Researcher: What surface does the binder cover, and what are the starting sequences for this pair?
Target, a DUF4145 domain-containing protein from Flavobacteriales: MEIITHNEYAENIDKYPDICPHCHKHQIPKYISGLEYYYFGTKKIEAFFQCTNSDCNKGFIAYYYKGVLREISIGTFLEKEFSEIIKTISPQFSIIYNQANSAEQNKLDQITGVGYRKALEFLIKDYAIKNNPSEEQSIKKTPLMQVINKHISDTNIKNVAKRAVWLGNDETHYIRVWEDKDLSFLKQLIDLTIHWIEAEELTKTMMEEMPDNKNVR
Starting minibinder: VSLVERLRRLARPVREVIRRLQESKDRVDADRDTDPDDRRRYNDIVAGYEHVISQLQRIVQRLEERIAQ

Structure prediction before any mutation:
């Protein structure tokens, strides 16, 4: 394909970028302009495009090495939305999770799992603090595995959380080689932990609305 | 706000959580069928989803029984 750069050179490129880094939808972007230069004998082109999705219309840059599309500029990352229950209990969890999520979207494989592990720690500790406010400073300083053992009474969920901690700790091992399924497992275990917390909180609300007997507290 | 209306407002988000959990469990089940080397980890995750789903289903059942009264 041929483009005309800002300096009025005709340059050959292999393809247009077909996914917008802002809206993440497939489209044929509008070519606006380009710049060519040499870096250590290699021709590089930086081409400016506009997304043609009418709900987006944002600009982005495509980077070409020897006329081959190599990458596009950082845009708007997709964020995972969490329930009001989770955001209220652990606002830091949602922030850290989406920082790890953006690292994953950028192929930063060396730090992605560590980021998700950090998110899990905030989620569990913040929930433990919600249920035990007088222990806040102790919980913050206590290793995550020990917090899980003390503050998660449900055996099935405790085992799930421990496995998530194990997977997350393996991210820091020098020799450990992460596989794509290991990251997928960690994310699934975090998802299950989220939904368990939601189930616990909904159960508490149900018990408040429908007391079984006239208990004295 | 009546008790029935409060119970209906509670049941709706519980049903939505059940639906999302079942979708997540089904994805893990599909992955388990293709990866026998990690079977124990998949089994633990599936058991966790089944456990939470069962708890929420009992909650919905109690809410619906009370609403019907």
């Amino acid at each position: 394909m041929e483009i005309i750069t800002h300096n009025e050179y005709a340059e050959n490129i292999d393809k247009y970028p077909d996914i917008c880094p802002h809206c993440h939808k497939h489209q044929i972007p509008k070519y606006i302009s380009g710049l060519e230069y040499y870096y250590f004998g290699t021709k590089k082109i930086e081409a400016f495009f506009q997304c043609t999705n009418s709900d987006c219309n944002k600009g982005f840059i495509a980077y070409y090495y020897k006329g081959v599309l190599r990458e596009i500029s950082i845009g708007t990352f997709l964020e995972k939305e969490f329930s009001e229950i989770i955001k209220t209990i652990s606002p830091q969890f949602s922030i850290i999770y989406n920082q790890a999520n953006s690292a994953e979207q950028n192929k930063l494989d060396q730090i992605t799992g560590v980021g998700y592990r950090k998110a899990l720690e905030f989620l569990i500790k913040d929930y433990a603090i919600k249920n035990n406010p007088s222990e806040e400073q102790s919980i913050k300083k206590t290793p995550l595995m020990q917090v899980i053992n003390k503050h998660i009474s449900d055996t099935n969920i405790k085992n799930v959380a421990k496995r998530a901690v194990w997977l997350g700790n393996d991210e820091t091992h020098y020799i450990r080689v992460w596989e794509d399924k290991d990251l997928s497992f960690l994310k699934q275990l975090i998802d299950l932990t989220i939904h368990w917390i939601e189930a616990e909180e909904l159960t508490k609300t149900m018990m408040e609305e429908m007391p079984d007997n006239k208990n004295v507290r | 706000v009546s008790l029935v209306e409060r119970l209906r407002r509670l049941a709706r988000p519980v049903r939505e959580v059940i639906r999302r959990l079942q979708e997540s469990k089904d994805r893990v089940d599909a992955d388990r069928d293709t990866d026998p080397d990690d079977r124990r980890r998949y089994n633990d995750i599936v058991a966790g989803y089944e456990h939470v789903i069962s708890q929420l289903q009992r909650i919905v059942q109690r809410l619906e029984e009370r609403i019907a009264q």

Modeller: The binder lays two helices along a largely helical face, where leucines, methionines and aromatic rings sit among charged side chains. All structures and binding effects here are computed, with each outcome reflecting how a structure prediction rates the interface. Residues numbered up to 69 are the binder's, and higher numbers are the target's.

Researcher: What does Y49F do, in the binder's second helix?

Modeller: Predicted affinity is higher, making this candidate the current lead. Y49 hydrogen-bonds to target D191 and packs against L192. Phenylalanine gives up the hydrogen bond but keeps the packing, which suggests that the ring is what matters and the hydroxyl does not repay the cost of leaving water.

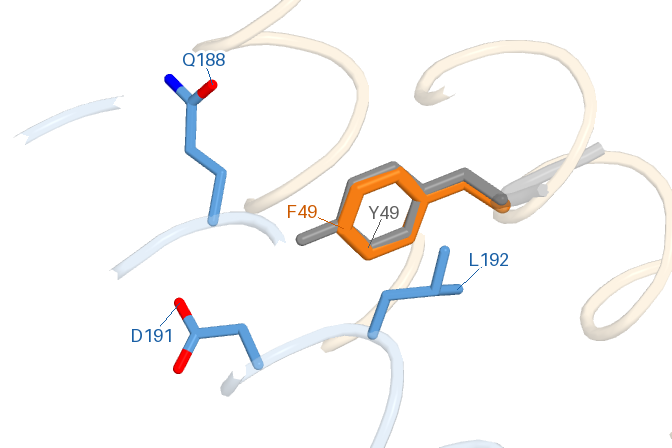
Y49F beside target Q188, D191 and L192, with the old side chain gray, the new one orange and target residues blue. These views use one predicted model apiece and draw its polar contacts as dashes; the text goes by what most predictions agree on, which may be fewer bonds.

Researcher: What about L3K with R66W?

Modeller: Predicted affinity is much lower, so the current lead stays. L3 only grazes target E209, and lysine finds no lasting partner despite its opposite charge. W66 rests on M210, as arginine does. Elsewhere, binder Q55 loses a hydrogen bond to T203 and R62 leaves M206. The bulky tryptophan may disturb this end, but neither mutation is tested alone.

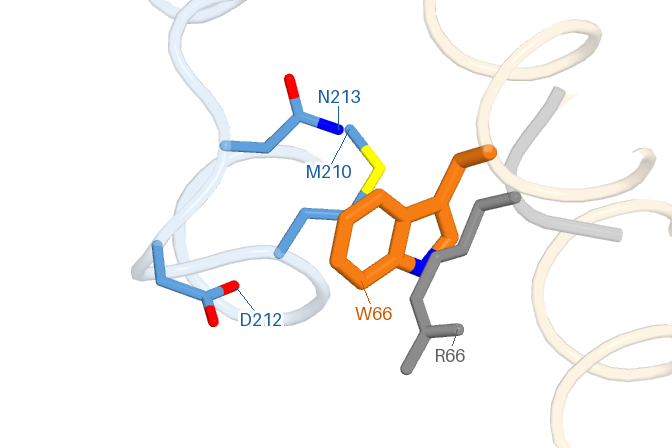
R66W with target M210, D212 and N213.

Researcher: And R41K with I45L, both in the second helix?

Modeller: The pair gives higher predicted affinity and joins Y49F in the current lead. K41 keeps arginine's salt bridge to target D182 and its packing on F185, and also touches R163. L45 stays on F185 while trading L189 for Q188 and L192. Leucine favors helices and may fit this greasy patch better, though the credit could belong to either mutation.

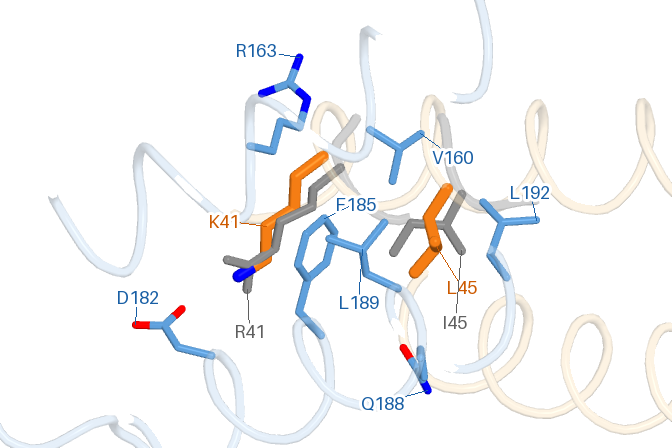
I45L and R41K among target R163, D182, F185, Q188, L189 and L192.

Researcher: How does L63P fare?

Modeller: It lowers predicted affinity sharply and is dropped. L63 packs against target M206, and proline touches both M206 and M210. However, proline cannot donate the backbone hydrogen bond a helix needs, so distortion is the likely cost. Consistent with that, neighboring R62 comes away from M206.

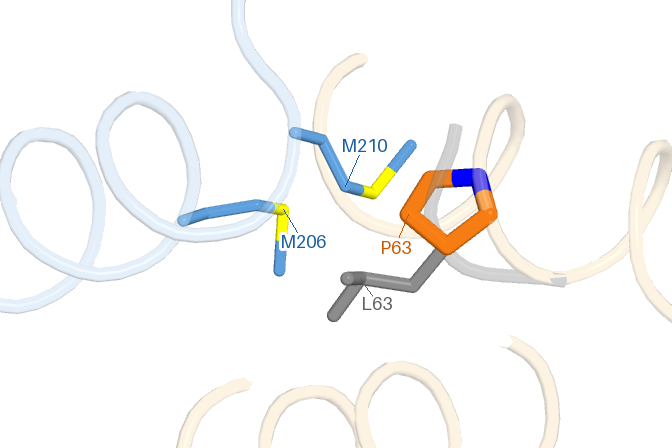
L63P next to target M206 and M210.

Researcher: What happens with L21A, D38M and Q55H?

Modeller: Predicted affinity is higher, and all three enter the current lead. In the first helix, A21 keeps leucine's contact with target H195. D38 only brushes K181, whereas methionine lies against K181 and F185, a sensible match for a lysine's carbon chain and an aromatic ring. Q55 hydrogen-bonds to E200; histidine instead bonds to T203 and packs on W196. Better packing may explain the gain, but the individual shares are unknown.

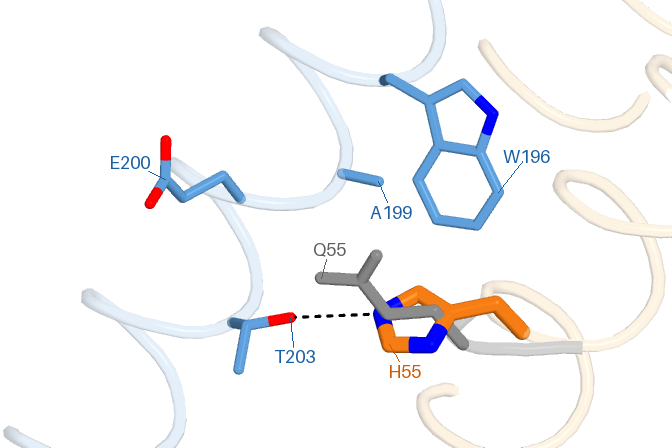
Q55H with target W196, A199, E200 and T203.

Researcher: What of V4L, D44E and E65A?

Modeller: Predicted affinity is about the same, and the current lead stands. Positions 4 and 65 have no steady target contact before or after. The longer E44 turns a faint touch on target R163 into a salt bridge, perhaps too exposed to water to add much.

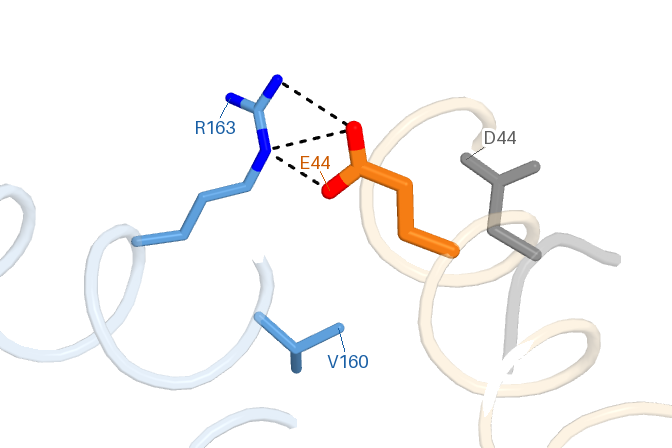
D44E near target V160 and R163.

Researcher: Suppose the mutations are S24I, V52I and R62A?

Modeller: That candidate has far lower predicted affinity and is set aside. I24 presses on target D191, which serine only skims. I52 keeps valine's contacts with L192, H195 and W196 and adds I157, while A62 loses arginine's contact with M206. The binder shifts, and its H51 and H55 leave W196. Crowding at 24 or 52 could be responsible, as could the lost packing at 62.

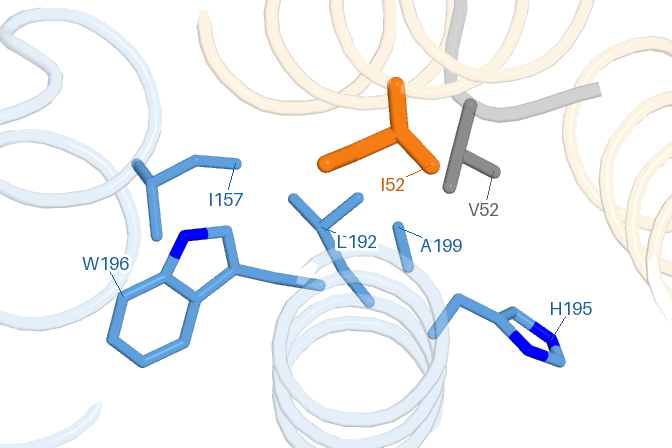
V52I among target I157, L192, H195, W196 and A199.

Researcher: How about K41E, H55Q and E65A?

Modeller: Predicted affinity hardly moves, so none is kept. E41 stays on target F185, like lysine, and adds a salt bridge to R163. Q55 swaps histidine's W196 packing for contact with A199 and hydrogen bonds to E200 and the A199 backbone, while still bonding to T203. Position 65 remains out of contact. The polar gains may simply offset lost packing.

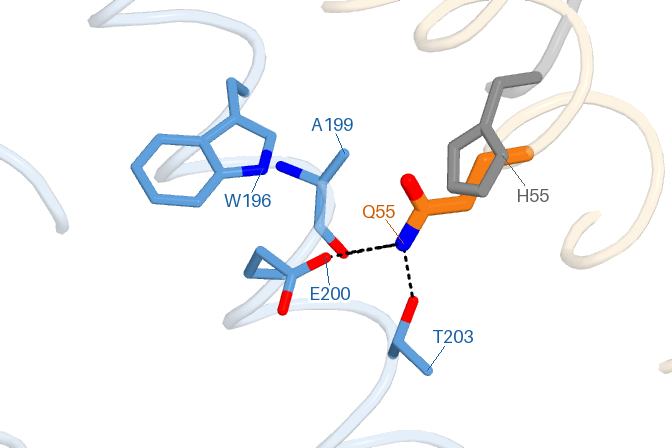
H55Q with target W196, A199, E200 and T203.

Researcher: What comes of R20Y, L45Y and F49L?

Modeller: Predicted affinity is much lower, and the candidate is rejected. In the current lead, R20 lightly touches target F82, S83, H195 and E198; L45 sits on F185, Q188 and L189; and F49 covers D191, L192 and H195. The candidate has no reliable placement, so its contacts cannot be read. Tyrosine might overfill position 45 while leucine underfills 49, but that is conjecture.

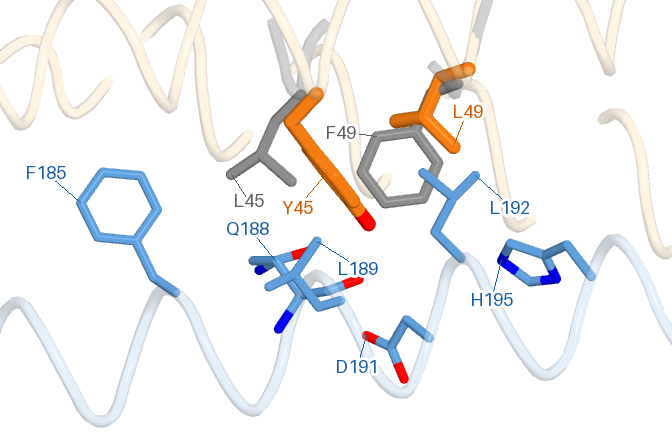
L45Y and F49L laid onto the earlier design's pose, near target F185, Q188, L189, D191, L192 and H195.

Researcher: And D31L by itself?

Modeller: Predicted affinity is essentially unchanged, leaving the current lead in place. D31 has no steady partner there, and leucine only grazes target S184. This edge seems to offer little surface for a hydrophobic side chain to cover.

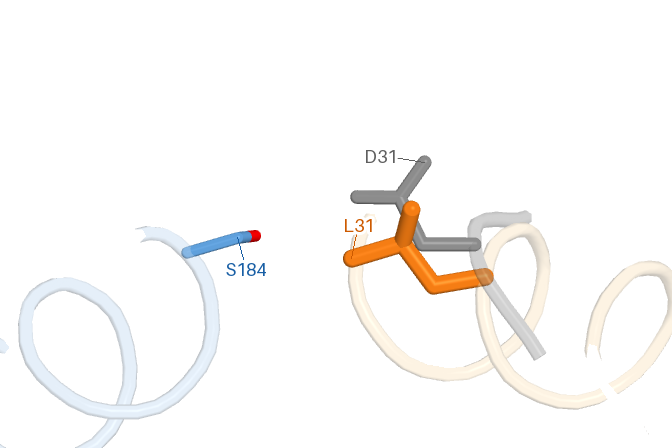
D31L near target S184, with the old binder laid onto the new pose.

Researcher: What does L3H do?

Modeller: It leaves predicted affinity about level and is not adopted. Where leucine brushes target E209, histidine packs against it and hydrogen-bonds to its backbone. A contact so near the binder's tip, where helices tend to fray, may be worth little.

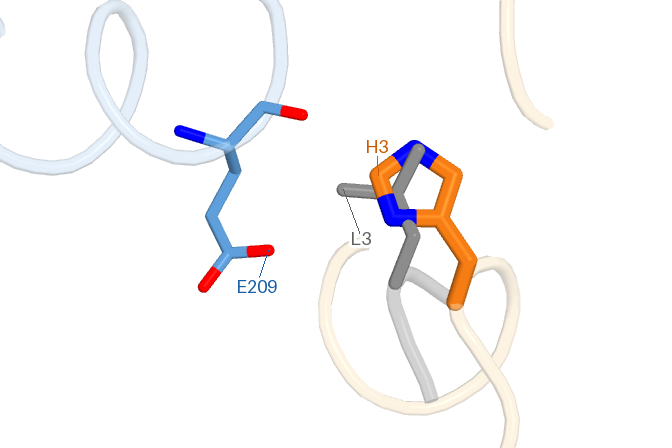
L3H beside target E209.

Researcher: How do L10F, R20N and I59Q turn out?

Modeller: Predicted affinity falls a long way, so the current lead holds. F10 keeps leucine's contacts with target T205 and M206 and adds L202. N20 retains only a faint touch on H195. I59 packs on T203 and M206, but glutamine meets M210 instead. The binder shifts, and its K41 and L45 leave F185. A larger ring and a polar replacement could each upset this hydrophobic patch, though the asparagine may also contribute.

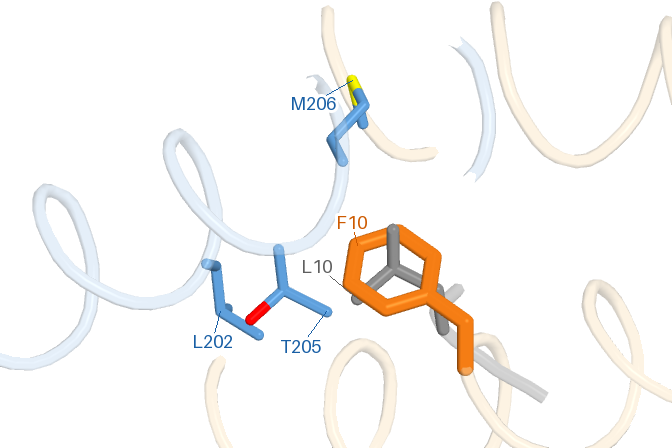
L10F against target L202, T205 and M206.

Researcher: What about P13Q, in the first helix?

Modeller: There is no real change in predicted affinity, and proline stays. Both side chains pack on target L202. Removing a helical proline might be expected to help, but this helix appears to accommodate it.

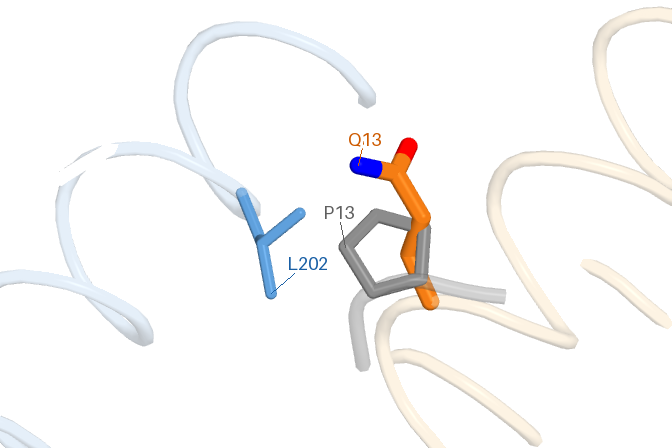
P13Q beside target L202.

Researcher: And Q22E with K41E?

Modeller: Predicted affinity is similar, so the current lead carries on. Position 22 has no lasting target contact either way. E41 keeps lysine's packing on F185 and also touches R163, here without a salt bridge. Position 41 seems to accept either charge, perhaps because both side chains can rest on the ring.

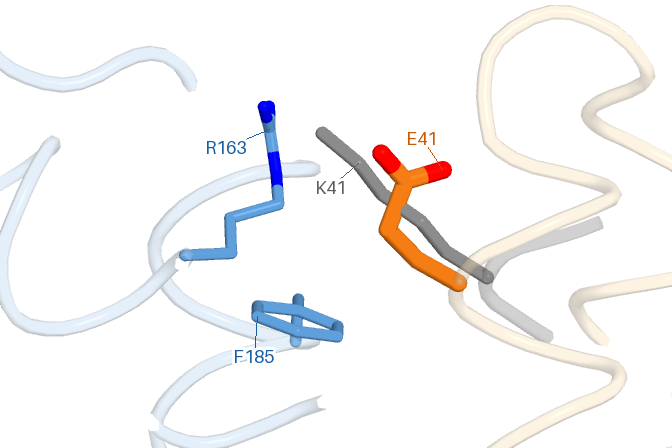
K41E near target R163 and F185, with the old binder laid onto the new pose.

Researcher: What is the effect of R6N with R20Q?

Modeller: Predicted affinity is far lower, and both are discarded. R6 packs against target E209 and forms a salt bridge with it, which the short, neutral asparagine loses. Q20 also loses arginine's light contacts. The salt bridge is an obvious suspect, but every candidate replacing R20 has much lower predicted affinity, always alongside other mutations, so either arginine could matter.

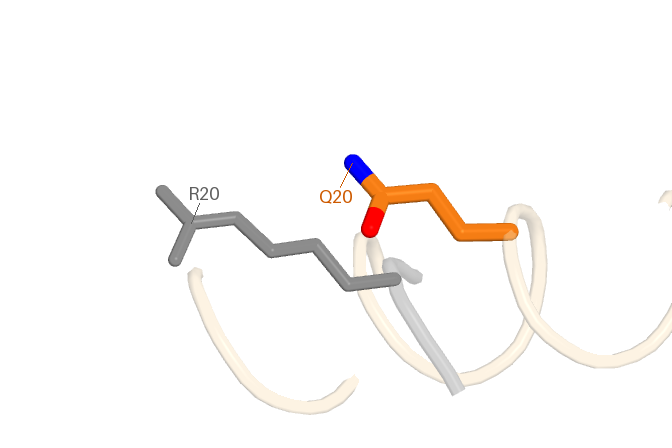
R20Q, with the old binder laid onto the new pose and no target residue close enough to draw.

Researcher: Which design is best overall?

Modeller: The one carrying L21A, D38M, R41K, I45L, Y49F and Q55H. Its predicted affinity is much higher than the starting design's, and its interface is modelled with confidence.
Final sequence: VSLVERLRRLARPVREVIRRAQESKDRVDADRDTDPDMRRKYNDLVAGFEHVISHLQRIVQRLEERIAQ

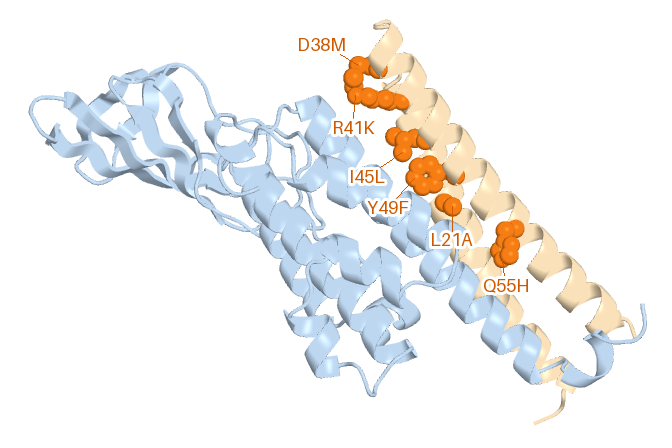
The final complex, with the target pale blue, the binder pale orange and the side chains that differ from the start as orange spheres.

Researcher: What does this target want from a binder?

Modeller: The predictions favor a continuous, well-fitted hydrophobic stripe. Binder M38, Y42 and L45 gather around target F185, F49 and V52 cover L192 and H195, and H51 and H55 meet W196. Further along, L56, I59 and L63 follow A199, T203 and M206, while L7, L10 and V14 cover M210, M206 and L202 from the other helix. The clearest single preference is phenylalanine over tyrosine at 49.

Positions 3, 13, 31 and 41 tolerate the alternatives tried, and extra rim salt bridges bring no evident gain. The predictions argue against proline at 63. Less certainly, since these mutations come in groups, they favor keeping the arginines at 6, 20, 62 and 66, and avoiding extra bulk at 10, 24, 45 and 52, a smaller side chain at 49, or a polar one at 59.